Target, the PTS transporter subunit EIIB from Reinekea (possibly one domain of it): MPEGGVAAEPADSVQPTAASPEHQQRASALLQELGGKDNVIGVLACATSRLRIELRQETQLDDTVLKTLGVTHVMKISDQVVHLLMGEQAADTEQALQSLLA
Starting binder, an antibody Fv with heavy (H:) and light (L:) variable domains: VH: QVQLQESGPGLVAPSQSLSITCTVSGFSLTNFRMNWVRQPPGKGLEWLGMIYVSGSTDYNSALKSRLSISKDNSKSQVFLKMNSLHTDDTARYYCARMNSGRLDYWGQGTTVTVSS VL: DIVLTQSPASLSASVGETVTITCRASGNIFNLLAWYQQKQGKSPQLLVYYTTNLADGVPSRFSGSGSGTQYSLKINSLQPDDFGSYYCQHSISGTTFGGGTKLEIK

Backbone model:
């Protein structure tokens, strides 16, 4: 695999990027559903398939919107903690969300 | 019955500030995000910004330095302030309720004319 | 930001005709697209959300379709009451409206 330099990647070793436009756009839409940047205290990809989201305040989550964004299930742990089941999207979505929250 | 009504100053001089109040009824501001949208005469709709249930805000990036949105949940009121007005800010100003990304109820709008 | 480009900017059609208005997004909006109707001198009213869902009270002659970056609003059997302007909208990364389509009935 090419390392260092700005060399062209022969097989596109493929996933150095968390910053693809689609992942950023999904994360932005999700952030709005979660109550905006100021409402999200923490995001963590866990179990390779879930995002753990910590919120400042409980928010209403629209199942249809979340499903469209790749969330297959929502597990409400408490008023301020939800887990979003996102399968293989979870890690890239966490990175995109962390970028938006920074 | 969901109702939204904007109340504003009508005529404002350039360089001054605009303040508009949206008074709502039939729902609680603790349950819905609220948006401000404007429409210059003969032109399309331009989003100004949004206030979340929590009171956090997002703004149109082109206007962000001049905009402030706030609310008072107990009075069922949402406020728009825009500073440093130009004649290009002449428009009809609407508040609208957001339901999962869509603006399902709109006020009648209030016209603001910026003229010297 | 994801820009919405509507076409046509204006069109004229007769009562009874079918028209289609298009909305193209500059990036993926995940089918989270809404359509609004604005009659002359009135506030906008929601017609369609999530690309295909009709808002309450909207006649079935209106239909929305699309996915990815390409979306359409179709109005079958135009009625005189359909005159006005139409806007598409998404709320990905802020809220954005299309430039509008003015529909005039002959």
């Amino acid at each position: 695999m090419p390392e260092g330099g700005v060399a062209a990647e022969p097989a596109d070793s493929v996933q150095p990027t968390a910053a693809s436009p689609e992942h950023q756009q999904r994360a932005s839409a999700l952030l709005q559903e979660l109550g905006g940047k100021d409402n999200v205290i923490g995001v963590l990809a866990c179990a390779t398939s879930r995002l753990r989201i910590e919120l400042r305040q409980e928010t209403q989550l629209d199942d249809t919107v979340l499903k469209t964004l790749g969330v297959t299930h929502v597990m409400k742990i408490s008023d301020q903690v939800v887990h979003l089941l996102m399968g293989e999207q979870a890690a890239d979505t966490e990175q995109a969300l962390q970028s938006l929250l920074a | 019955q969901v109702q939204l009504q904007e109340s504003g100053p009508g005529l404002v001089a350039p360089s001054q500030s605009l303040s508009i109040t949206c008074t709502v009824s039939g729902f609680s501001l603790t349950n819905f995000r609220m948006n401000w949208v404007r429409q210059p005469p003969g032109k399309g709709l331009e989003w100004l910004g949004m206030i979340y249930v929590s009171g956090s805000t997002d703004y149109n990036s082109a206007l962000k330095s001049r905009l402030s949105i706030s609310k008072d949940n107990s009075k069922s009121q949402v406020f728009l302030k825009m500073n440093s007005l130009h004649t290009d800010d002449t428009a009809r100003y609407y508040c609208a309720r957001m339901n999962s990304g869509r603006l399902d109820y709109w006020g009648q709008g209030t016209t603001v004319t910026v003229s010297s | 930001d994801i820009v919405l480009t509507q076409s046509p900017a204006s069109l004229s059609a007769s009562v009874g005709e079918t028209v289609t208005i298009t909305c193209r997004a500059s990036g993926n909006i995940f089918n989270l697209l809404a359509w609004y109707q604005q009659k002359q001198g009135k506030s906008p009213q929601l017609l369609v959300y999530y690309t295909t869902n009709l808002a309450d009270g909207v006649p079935s002659r209106f239909s929305g379709s699309g996915s990815g970056t390409q979306y359409s609003l179709k109005i079958n059997s135009l009625q005189p009451d359909d005159f006005g302007s139409y806007y598409c909208q998404h709320s990905i990364s802020g809220t954005t409206f299309g430039g509008g389509t003015k529909l005039e009935i002959k």

Numbering is sequential along each chain. All structures and binding outcomes here are computed estimates; none has been tested in the laboratory.

The site centers on a target helix bearing Glu22, Gln25, Arg26, Ala29, Gln32 and Glu33. Beside it lie a glycine turn (Gly35, Gly36), Asp38, Asp62 and a second helix with Thr64, Val65, Thr68 and Leu69. It thus mixes small greasy patches with amides and charges. In the starting model, H:Arg33 reaches target Gln32 and Glu33, H:Tyr52 covers Gln32 and the glycine turn, and H:Ser56 hydrogen-bonds to Asp38. From the light chain, L:Phe30 lies across Glu22, Gln25, Arg26 and Leu69, L:Tyr50 meets Asp62, Thr64 and Val65, and L:Ile92 rests on Gln25 and Ala29.

## Variant 1: L:p.Thr52Ser

L:Thr52 sits in CDR-L2 and has no lasting contact with the target. Per the model, L:p.Thr52Ser probably leaves recognition of the target intact. Serine makes no steady contact either, which fits a small hydroxyl side chain replacing a similar one away from the interface. The baseline stays as it was.

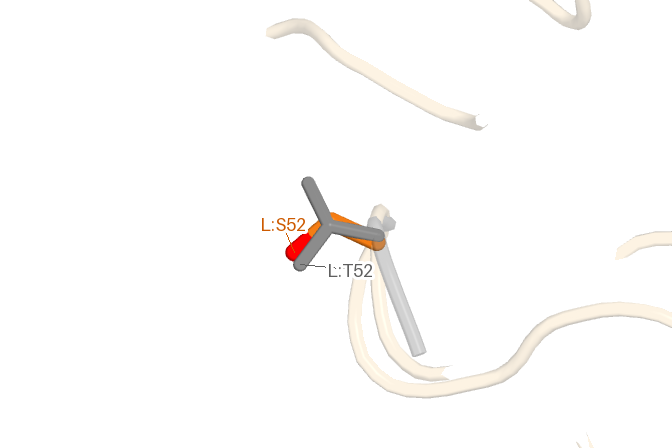
Close-up of L:p.Thr52Ser, old side chain gray and new one orange; target residues would be blue, but none is close enough to be drawn. Here and below, any dashes link polar atoms that lie close in one sampled model; the text counts only contacts that most of the models share.

## Variant 2: H:p.Met98Phe with L:p.Thr51Ala

H:Met98 (CDR-H3) and L:Thr51 (CDR-L2) both lack steady target contacts. With the two substitutions installed, the binder is predicted to prove superior. Neither new side chain reaches the target. Elsewhere, the L:Gly94 backbone gains a hydrogen bond to target Gln32, while L:Tyr50 loses its hydrogen bond to Asp62. These contacts don't explain the gain, and the pair can't be separated. Both substitutions enter the baseline.

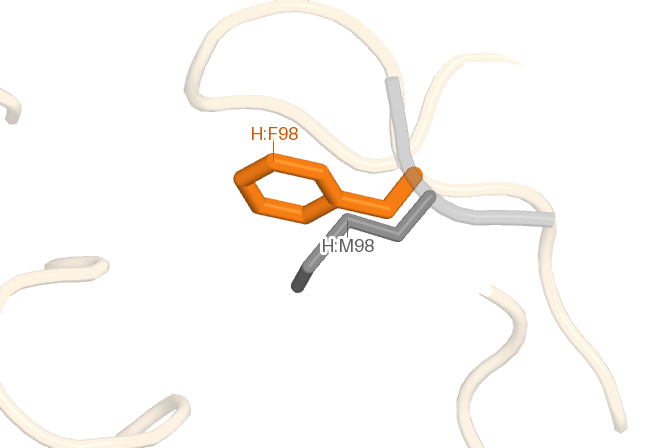
Close-up of H:p.Met98Phe; no target residue is close enough to be drawn.

## Variant 3: H:p.Tyr52Ser with L:p.Tyr50Asn

H:Tyr52 (CDR-H2) lies against target Gln32, Gly35 and Gly36; L:Tyr50 (CDR-L2) lies against Thr64 and Val65. The doubly substituted form is predicted to grip the target far less tightly. H:Ser52 has no steady contact, and L:Asn50 only grazes Val65. The H:Arg33 salt bridge to Glu33 and two light-chain backbone hydrogen bonds to Gln32 also vanish. Losing two broad aromatic surfaces at once is a likely cause, though the shares are unknown. The baseline is unchanged.

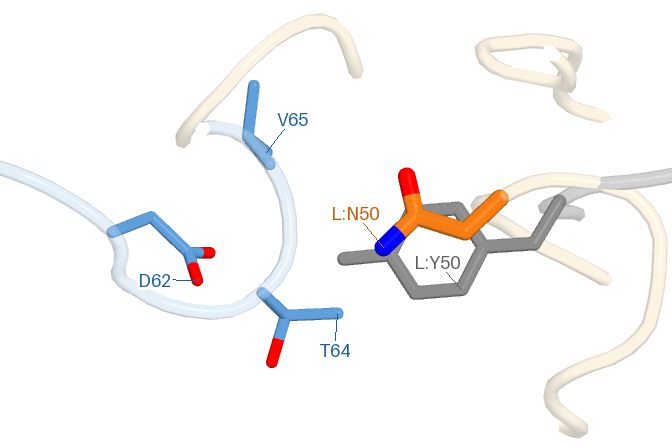
Close-up of L:p.Tyr50Asn with target Asp62, Thr64 and Val65.

## Variant 4: L:p.Phe30Tyr

L:Phe30 (CDR-L1) covers target Glu22, Gln25, Arg26 and Leu69. Carrying L:p.Phe30Tyr, the binder is predicted to bind much worse than the baseline. Tyrosine keeps Arg26 and Leu69 but loses Glu22 and Gln25, and a regained L:Tyr50 hydrogen bond to Asp62 doesn't compensate. The ring is still there, so the added polar hydroxyl may be what fits poorly. Phenylalanine stays.

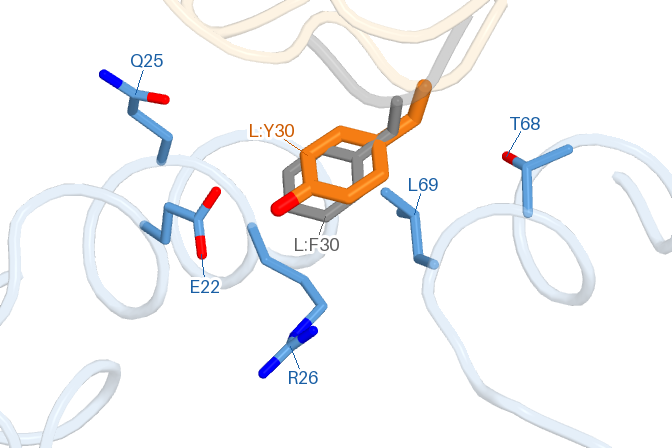
Close-up of L:p.Phe30Tyr with target Glu22, Gln25, Arg26, Thr68 and Leu69.

## Variant 5: H:p.Asn31Asp with H:p.Asp58Gly

H:Asn31 (CDR-H1) lightly touches target Gln60, and H:Asp58 (CDR-H2) lightly touches Gln32. For this variant, the predicted affinity shows a loss. Both slight contacts disappear, while L:Tyr50 regains its hydrogen bond to Asp62. Such marginal changes don't account for the result, and neither substitution can be singled out. The baseline is kept.

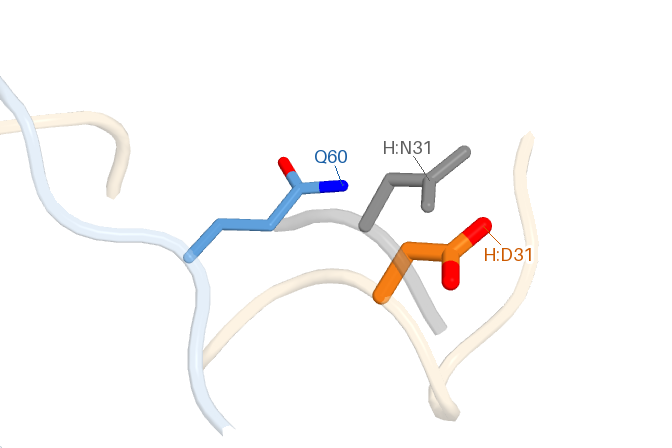
Close-up of H:p.Asn31Asp with target Gln60.

## Variant 6: H:p.Gly101Phe

H:Gly101, in CDR-H3, has no side chain to offer and no steady target contact. As far as binding the target goes, H:p.Gly101Phe is predicted to be beneficial. The new ring settles among target Ala29, Gln32, Glu33 and Val65. H:Arg33 gives up its salt bridge with Glu33 but adds a hydrogen bond to the Gln32 side chain; the L:Phe30 backbone now bonds to Thr68, and L:Tyr50 to Asp62. The likely reason is new hydrophobic surface over Ala29 and Val65. Phe101 joins the baseline.

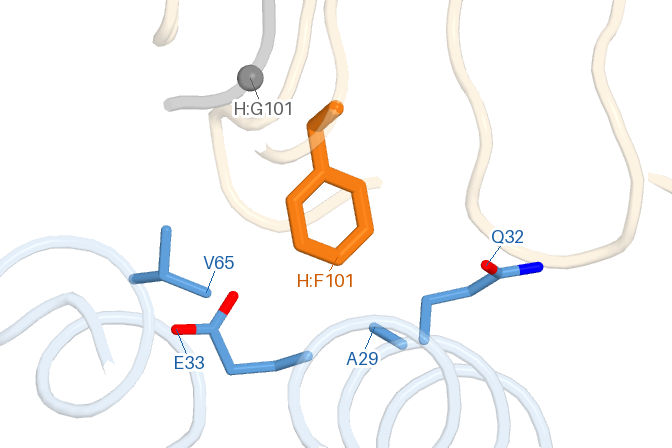
Close-up of H:p.Gly101Phe with target Ala29, Gln32, Glu33 and Val65.

## Variant 7: L:p.Asn28His

L:Asn28 (CDR-L1) makes a hydrogen bond to target Gln25 through its backbone. Per the model, L:p.Asn28His probably leaves recognition of the target intact. Histidine keeps that bond and adds side-chain contact with Glu22 and Gln25. The bond doesn't use the side chain, which may be why the exchange is tolerated. The baseline keeps asparagine.

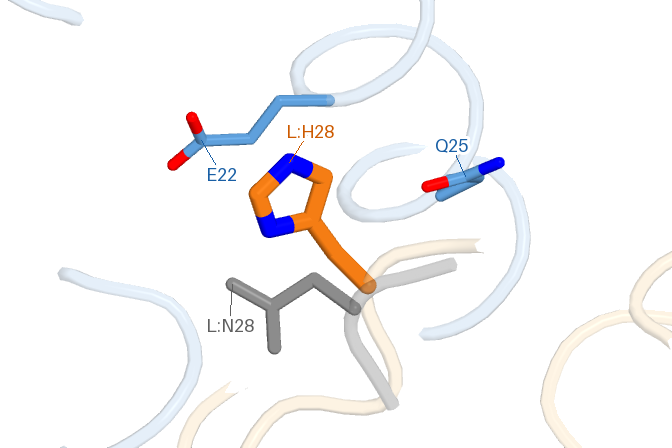
Close-up of L:p.Asn28His with target Glu22 and Gln25.

## Variant 8: H:p.Phe101Gln

H:Phe101 now fills the space among target Ala29, Gln32, Glu33 and Val65. With H:p.Phe101Gln installed, the binder is predicted to prove inferior. Glutamine hydrogen-bonds to Gln32 and still touches Val65, but leaves Ala29 and Glu33. The L:Phe30 backbone bond to Thr68 is lost too. A polar amide probably replaces the ring's hydrophobic cover poorly, even with a hydrogen bond in return. Phenylalanine remains.

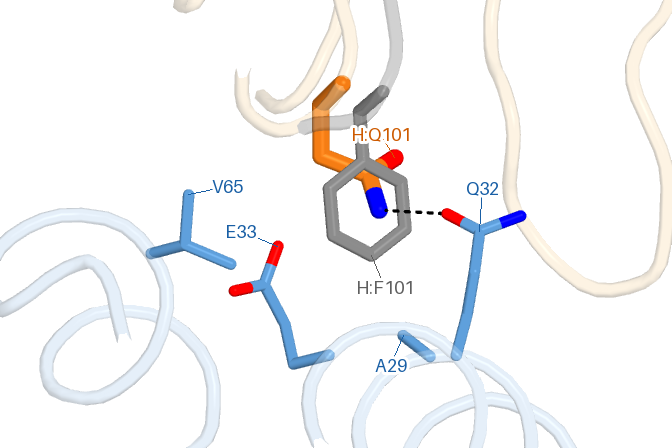
Close-up of H:p.Phe101Gln with target Ala29, Gln32, Glu33 and Val65.

## Variant 9: H:p.Tyr52Asn with H:p.Phe101Lys

H:Tyr52 rests on target Gly35 and Gly36, and H:Phe101 on Ala29, Gln32, Glu33 and Val65. This double variant is predicted to grip the target far less tightly. H:Asn52 merely skims the glycines. H:Lys101 hydrogen-bonds to the Ala29 backbone and to Gln32, and still touches Ala29 and Val65. Polar bonds seem not to repay the lost aromatic surface, though the two positions can't be told apart. The baseline stands.

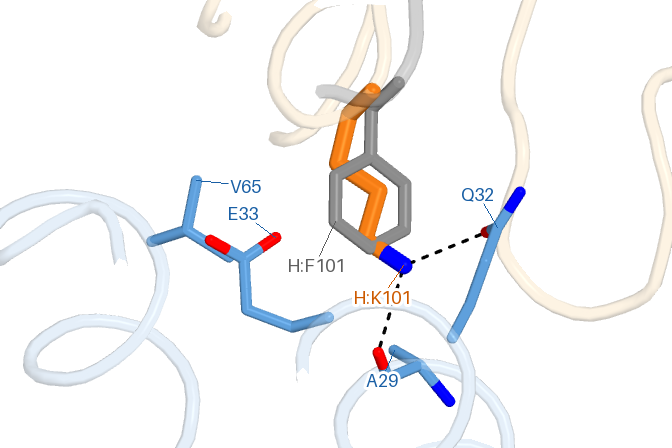
Close-up of H:p.Phe101Lys with target Ala29, Gln32, Glu33 and Val65.

## Variant 10: L:p.Gly27Thr with L:p.Ile92Gln

L:Gly27 (CDR-L1) brushes target Gln25, while L:Ile92 (CDR-L3) sits on Gln25 and Ala29. Carrying both substitutions, the binder is predicted to bind much worse than the baseline. Yet contacts increase: L:Thr27 presses on Gln25, and L:Gln92 hydrogen-bonds to Gln25 while touching Ser28 and Ala29. Only the L:Asn28 backbone bond to Gln25 is lost. Placing a polar amide where isoleucine sat may be costly, but the contacts don't settle it. Neither substitution is kept.

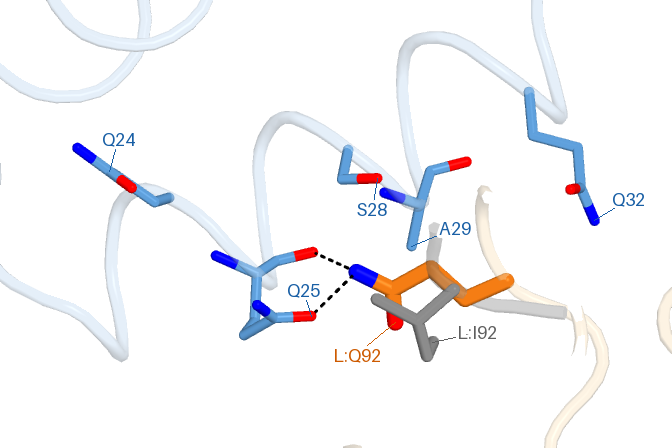
Close-up of L:p.Ile92Gln with target Gln24, Gln25, Ser28, Ala29 and Gln32.

## Variant 11: H:p.Ser54Asn with H:p.Asn99Ile

H:Ser54 (CDR-H2) and H:Asn99 (CDR-H3) have no steady target contacts. For this variant, the predicted affinity is at parity. H:Asn54 comes just within reach of target Asp38 and Asn39, and H:Ile99 touches nothing steadily. So little changes at the interface that a similar result is unsurprising. The baseline carries on unaltered.

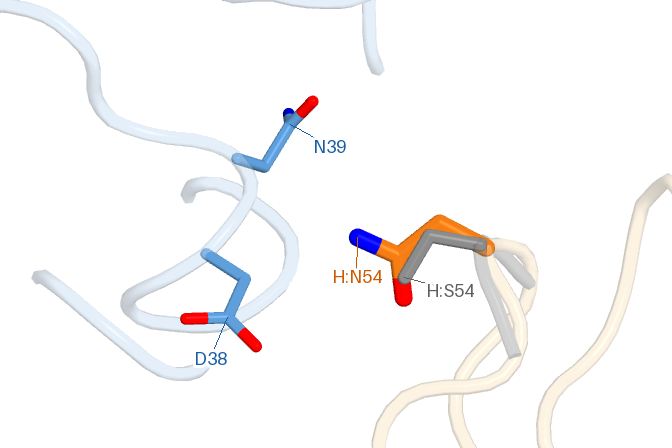
Close-up of H:p.Ser54Asn with target Asp38 and Asn39.

## Variant 12: H:p.Phe101Leu with L:p.Asn28Ser

H:Phe101 covers target Ala29, Gln32, Glu33 and Val65; L:Asn28 bonds to Gln25 through its backbone. As far as binding the target goes, the pair is predicted to be neutral. H:Leu101 keeps contact only with Gln32, while L:Ser28 preserves the backbone bond. H:Ser54 gains a hydrogen bond to Asp38, and L:Leu32 a contact with Leu69. Leucine is still hydrophobic, which may help it stand in for phenylalanine, but the pairing leaves this open. The baseline is retained.

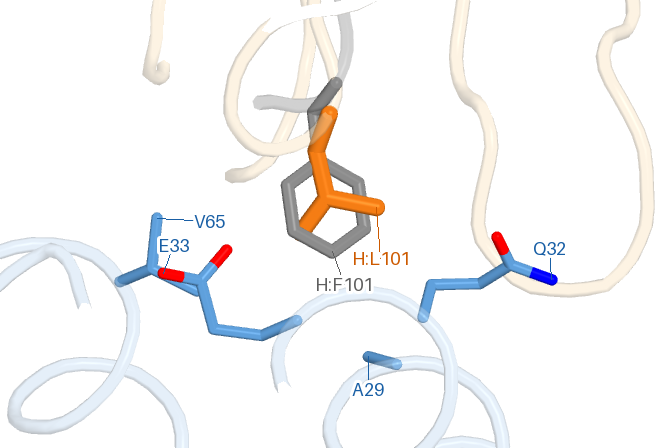
Close-up of H:p.Phe101Leu with target Ala29, Gln32, Glu33 and Val65.

## Variant 13: L:p.Asn28Phe with L:p.Phe30Asn

L:Asn28 offers its backbone bond to target Gln25, and L:Phe30 covers Glu22, Gln25, Arg26 and Leu69 while its backbone bonds to Thr68. Per the model, this exchange probably impairs recognition of the target. L:Phe28 keeps the backbone bond and meets Glu22. L:Asn30 bonds to the Thr68 backbone through its side chain but otherwise touches only Leu69. A small polar group at position 30 likely covers too little, although the effects remain combined. The baseline holds.

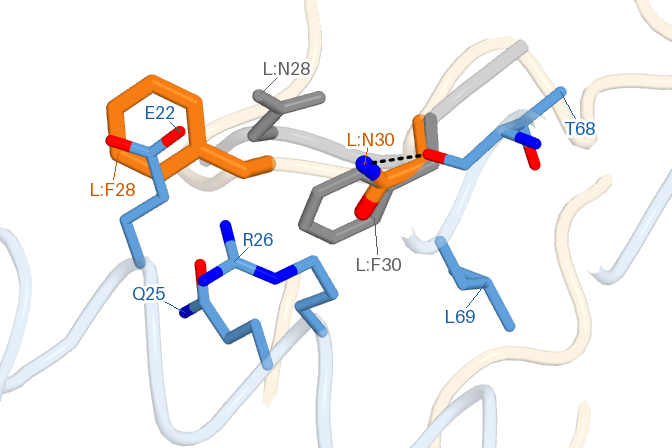
Close-up of L:p.Asn28Phe and L:p.Phe30Asn with target Glu22, Gln25, Arg26, Thr68 and Leu69.

## Variant 14: L:p.Phe30Glu with L:p.Ser93Leu

L:Phe30 has the broad contacts just described, and L:Ser93 (CDR-L3) grazes target Ser28. With both substitutions installed, the binder is predicted to prove far inferior. Neither new side chain is placed reliably, so its contacts can't be read. Trading a hydrophobic ring for a negative charge is a plausible cause, but L:p.Ser93Leu may contribute. Neither is carried forward.

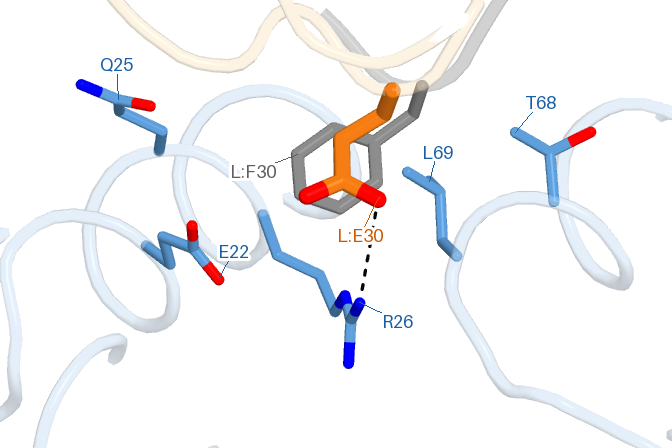
Close-up of L:p.Phe30Glu with target Glu22, Gln25, Arg26, Thr68 and Leu69.

## Variant 15: L:p.Phe30Leu with L:p.Tyr50Trp

L:Phe30 spans both target helices; L:Tyr50 hydrogen-bonds to Asp62 and lies on Asp62, Thr64 and Val65. The doubly substituted form is predicted to grip the target far less tightly. L:Leu30 keeps only Arg26. L:Trp50 stays on its three neighbors but loses the hydrogen bond, and L:Leu32 leaves Val65. Leucine's lack of a flat ring may explain the lost coverage, though tryptophan could share the blame. The baseline is unaltered.

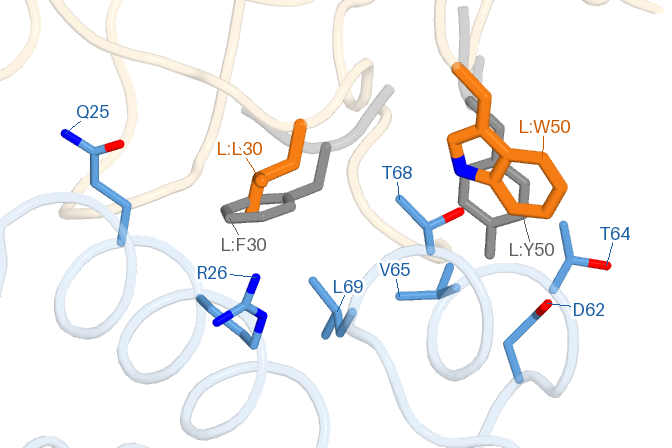
Close-up of L:p.Phe30Leu and L:p.Tyr50Trp with target Gln25, Arg26, Asp62, Thr64, Val65, Thr68 and Leu69.

## Variant 16: H:p.Tyr52Leu with H:p.Ser56Asp

H:Tyr52 lies on target Gly35 and Gly36, and H:Ser56 (CDR-H2) hydrogen-bonds to Asp38. Carrying both substitutions, the binder is predicted to bind worse than the baseline. H:Leu52 holds only Gly36, and H:Asp56 sets a negative charge close to that of Asp38. Repulsion between the two acids probably hurts, alongside any cost of losing tyrosine. The baseline stays.

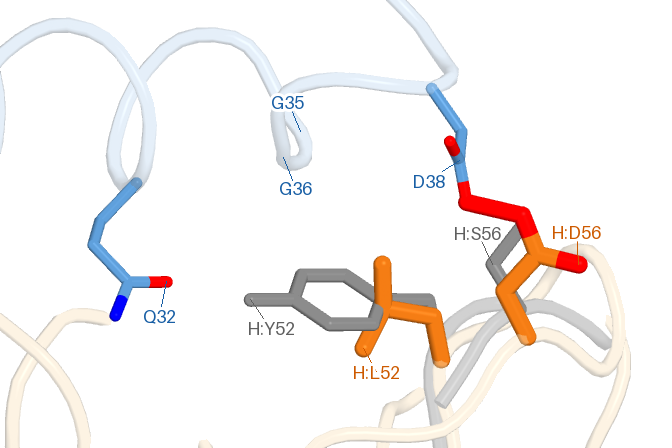
Close-up of H:p.Tyr52Leu and H:p.Ser56Asp with target Gln32, Gly35, Gly36 and Asp38.

## Variant 17: H:p.Arg33Leu with L:p.Ser91Asn

H:Arg33 (CDR-H1) hydrogen-bonds to both the backbone and side chain of target Gln32, which L:Ser91 (CDR-L3) only skims. For this variant, the predicted affinity shows a loss. H:Leu33 just brushes Gln32, and L:Asn91 does no more than serine did. New contacts from H:Phe98 to Gln32 and L:Ser93 to Ser28 don't make up the difference. Leucine's side chain can't hydrogen-bond, a likely reason. Arginine and serine remain.

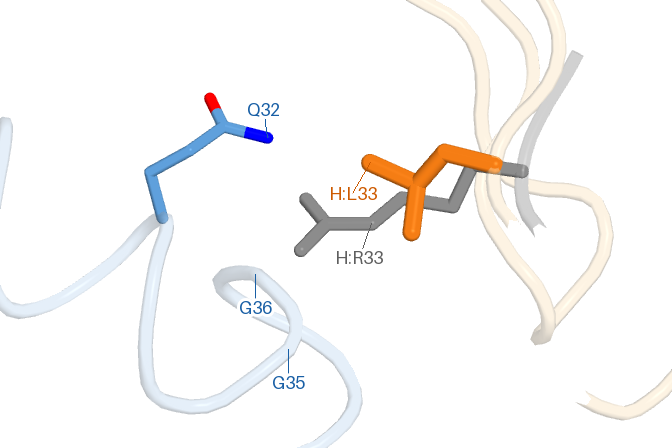
Close-up of H:p.Arg33Leu with target Gln32, Gly35 and Gly36.

## The resulting binder and what the site wants

The best design is the baseline set by variant 6, with H:p.Met98Phe, L:p.Thr51Ala and H:p.Gly101Phe. It is predicted to bind far better than the starting binder.

Best design, heavy and light variable domains: VH: QVQLQESGPGLVAPSQSLSITCTVSGFSLTNFRMNWVRQPPGKGLEWLGMIYVSGSTDYNSALKSRLSISKDNSKSQVFLKMNSLHTDDTARYYCARFNSFRLDYWGQGTTVTVSS VL: DIVLTQSPASLSASVGETVTITCRASGNIFNLLAWYQQKQGKSPQLLVYYATNLADGVPSRFSGSGSGTQYSLKINSLQPDDFGSYYCQHSISGTTFGGGTKLEIK

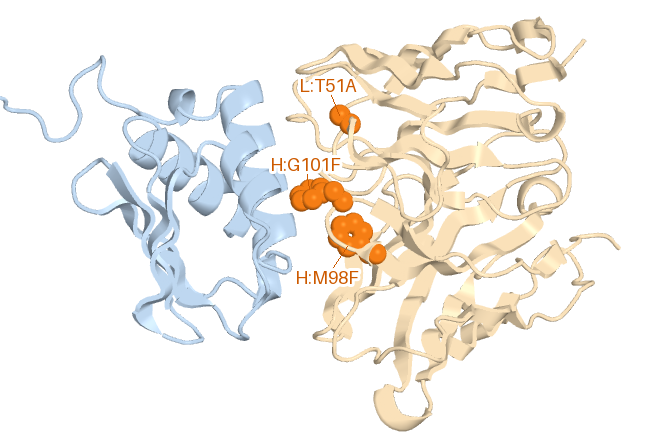
The whole final complex, target pale blue and binder pale orange, with side chains that differ from the start shown as orange spheres.

The predictions favor a hydrophobic side chain at H:101, beside target Ala29 and Val65. Phenylalanine improves on glycine there and glutamine is worse; leucine holds level, but only in a paired variant. L:30 favors phenylalanine specifically: tyrosine alone is much worse, and asparagine, glutamic acid and leucine all appear in weaker pairs.

The other lessons rest on paired substitutions and are less certain. Tyrosine looks preferable at H:52 over the glycine turn, since serine, asparagine and leucine all accompany losses. Tyrosine at L:50, which can both cover Val65 and hydrogen-bond to Asp62, also seems worth keeping, as do isoleucine at L:92 and arginine at H:33 for Gln32. Near Asp38, a small neutral hydrogen-bonding residue such as H:Ser56 looks safer than an acid.

L:28 is more forgiving, because its bond to Gln25 comes from the backbone. Above all, the predictions warn against trading hydrophobic or aromatic cover for polar groups, even when these form new hydrogen bonds. Contact counts alone are a poor guide: the gain from H:p.Met98Phe with L:p.Thr51Ala arises without either new side chain touching the target.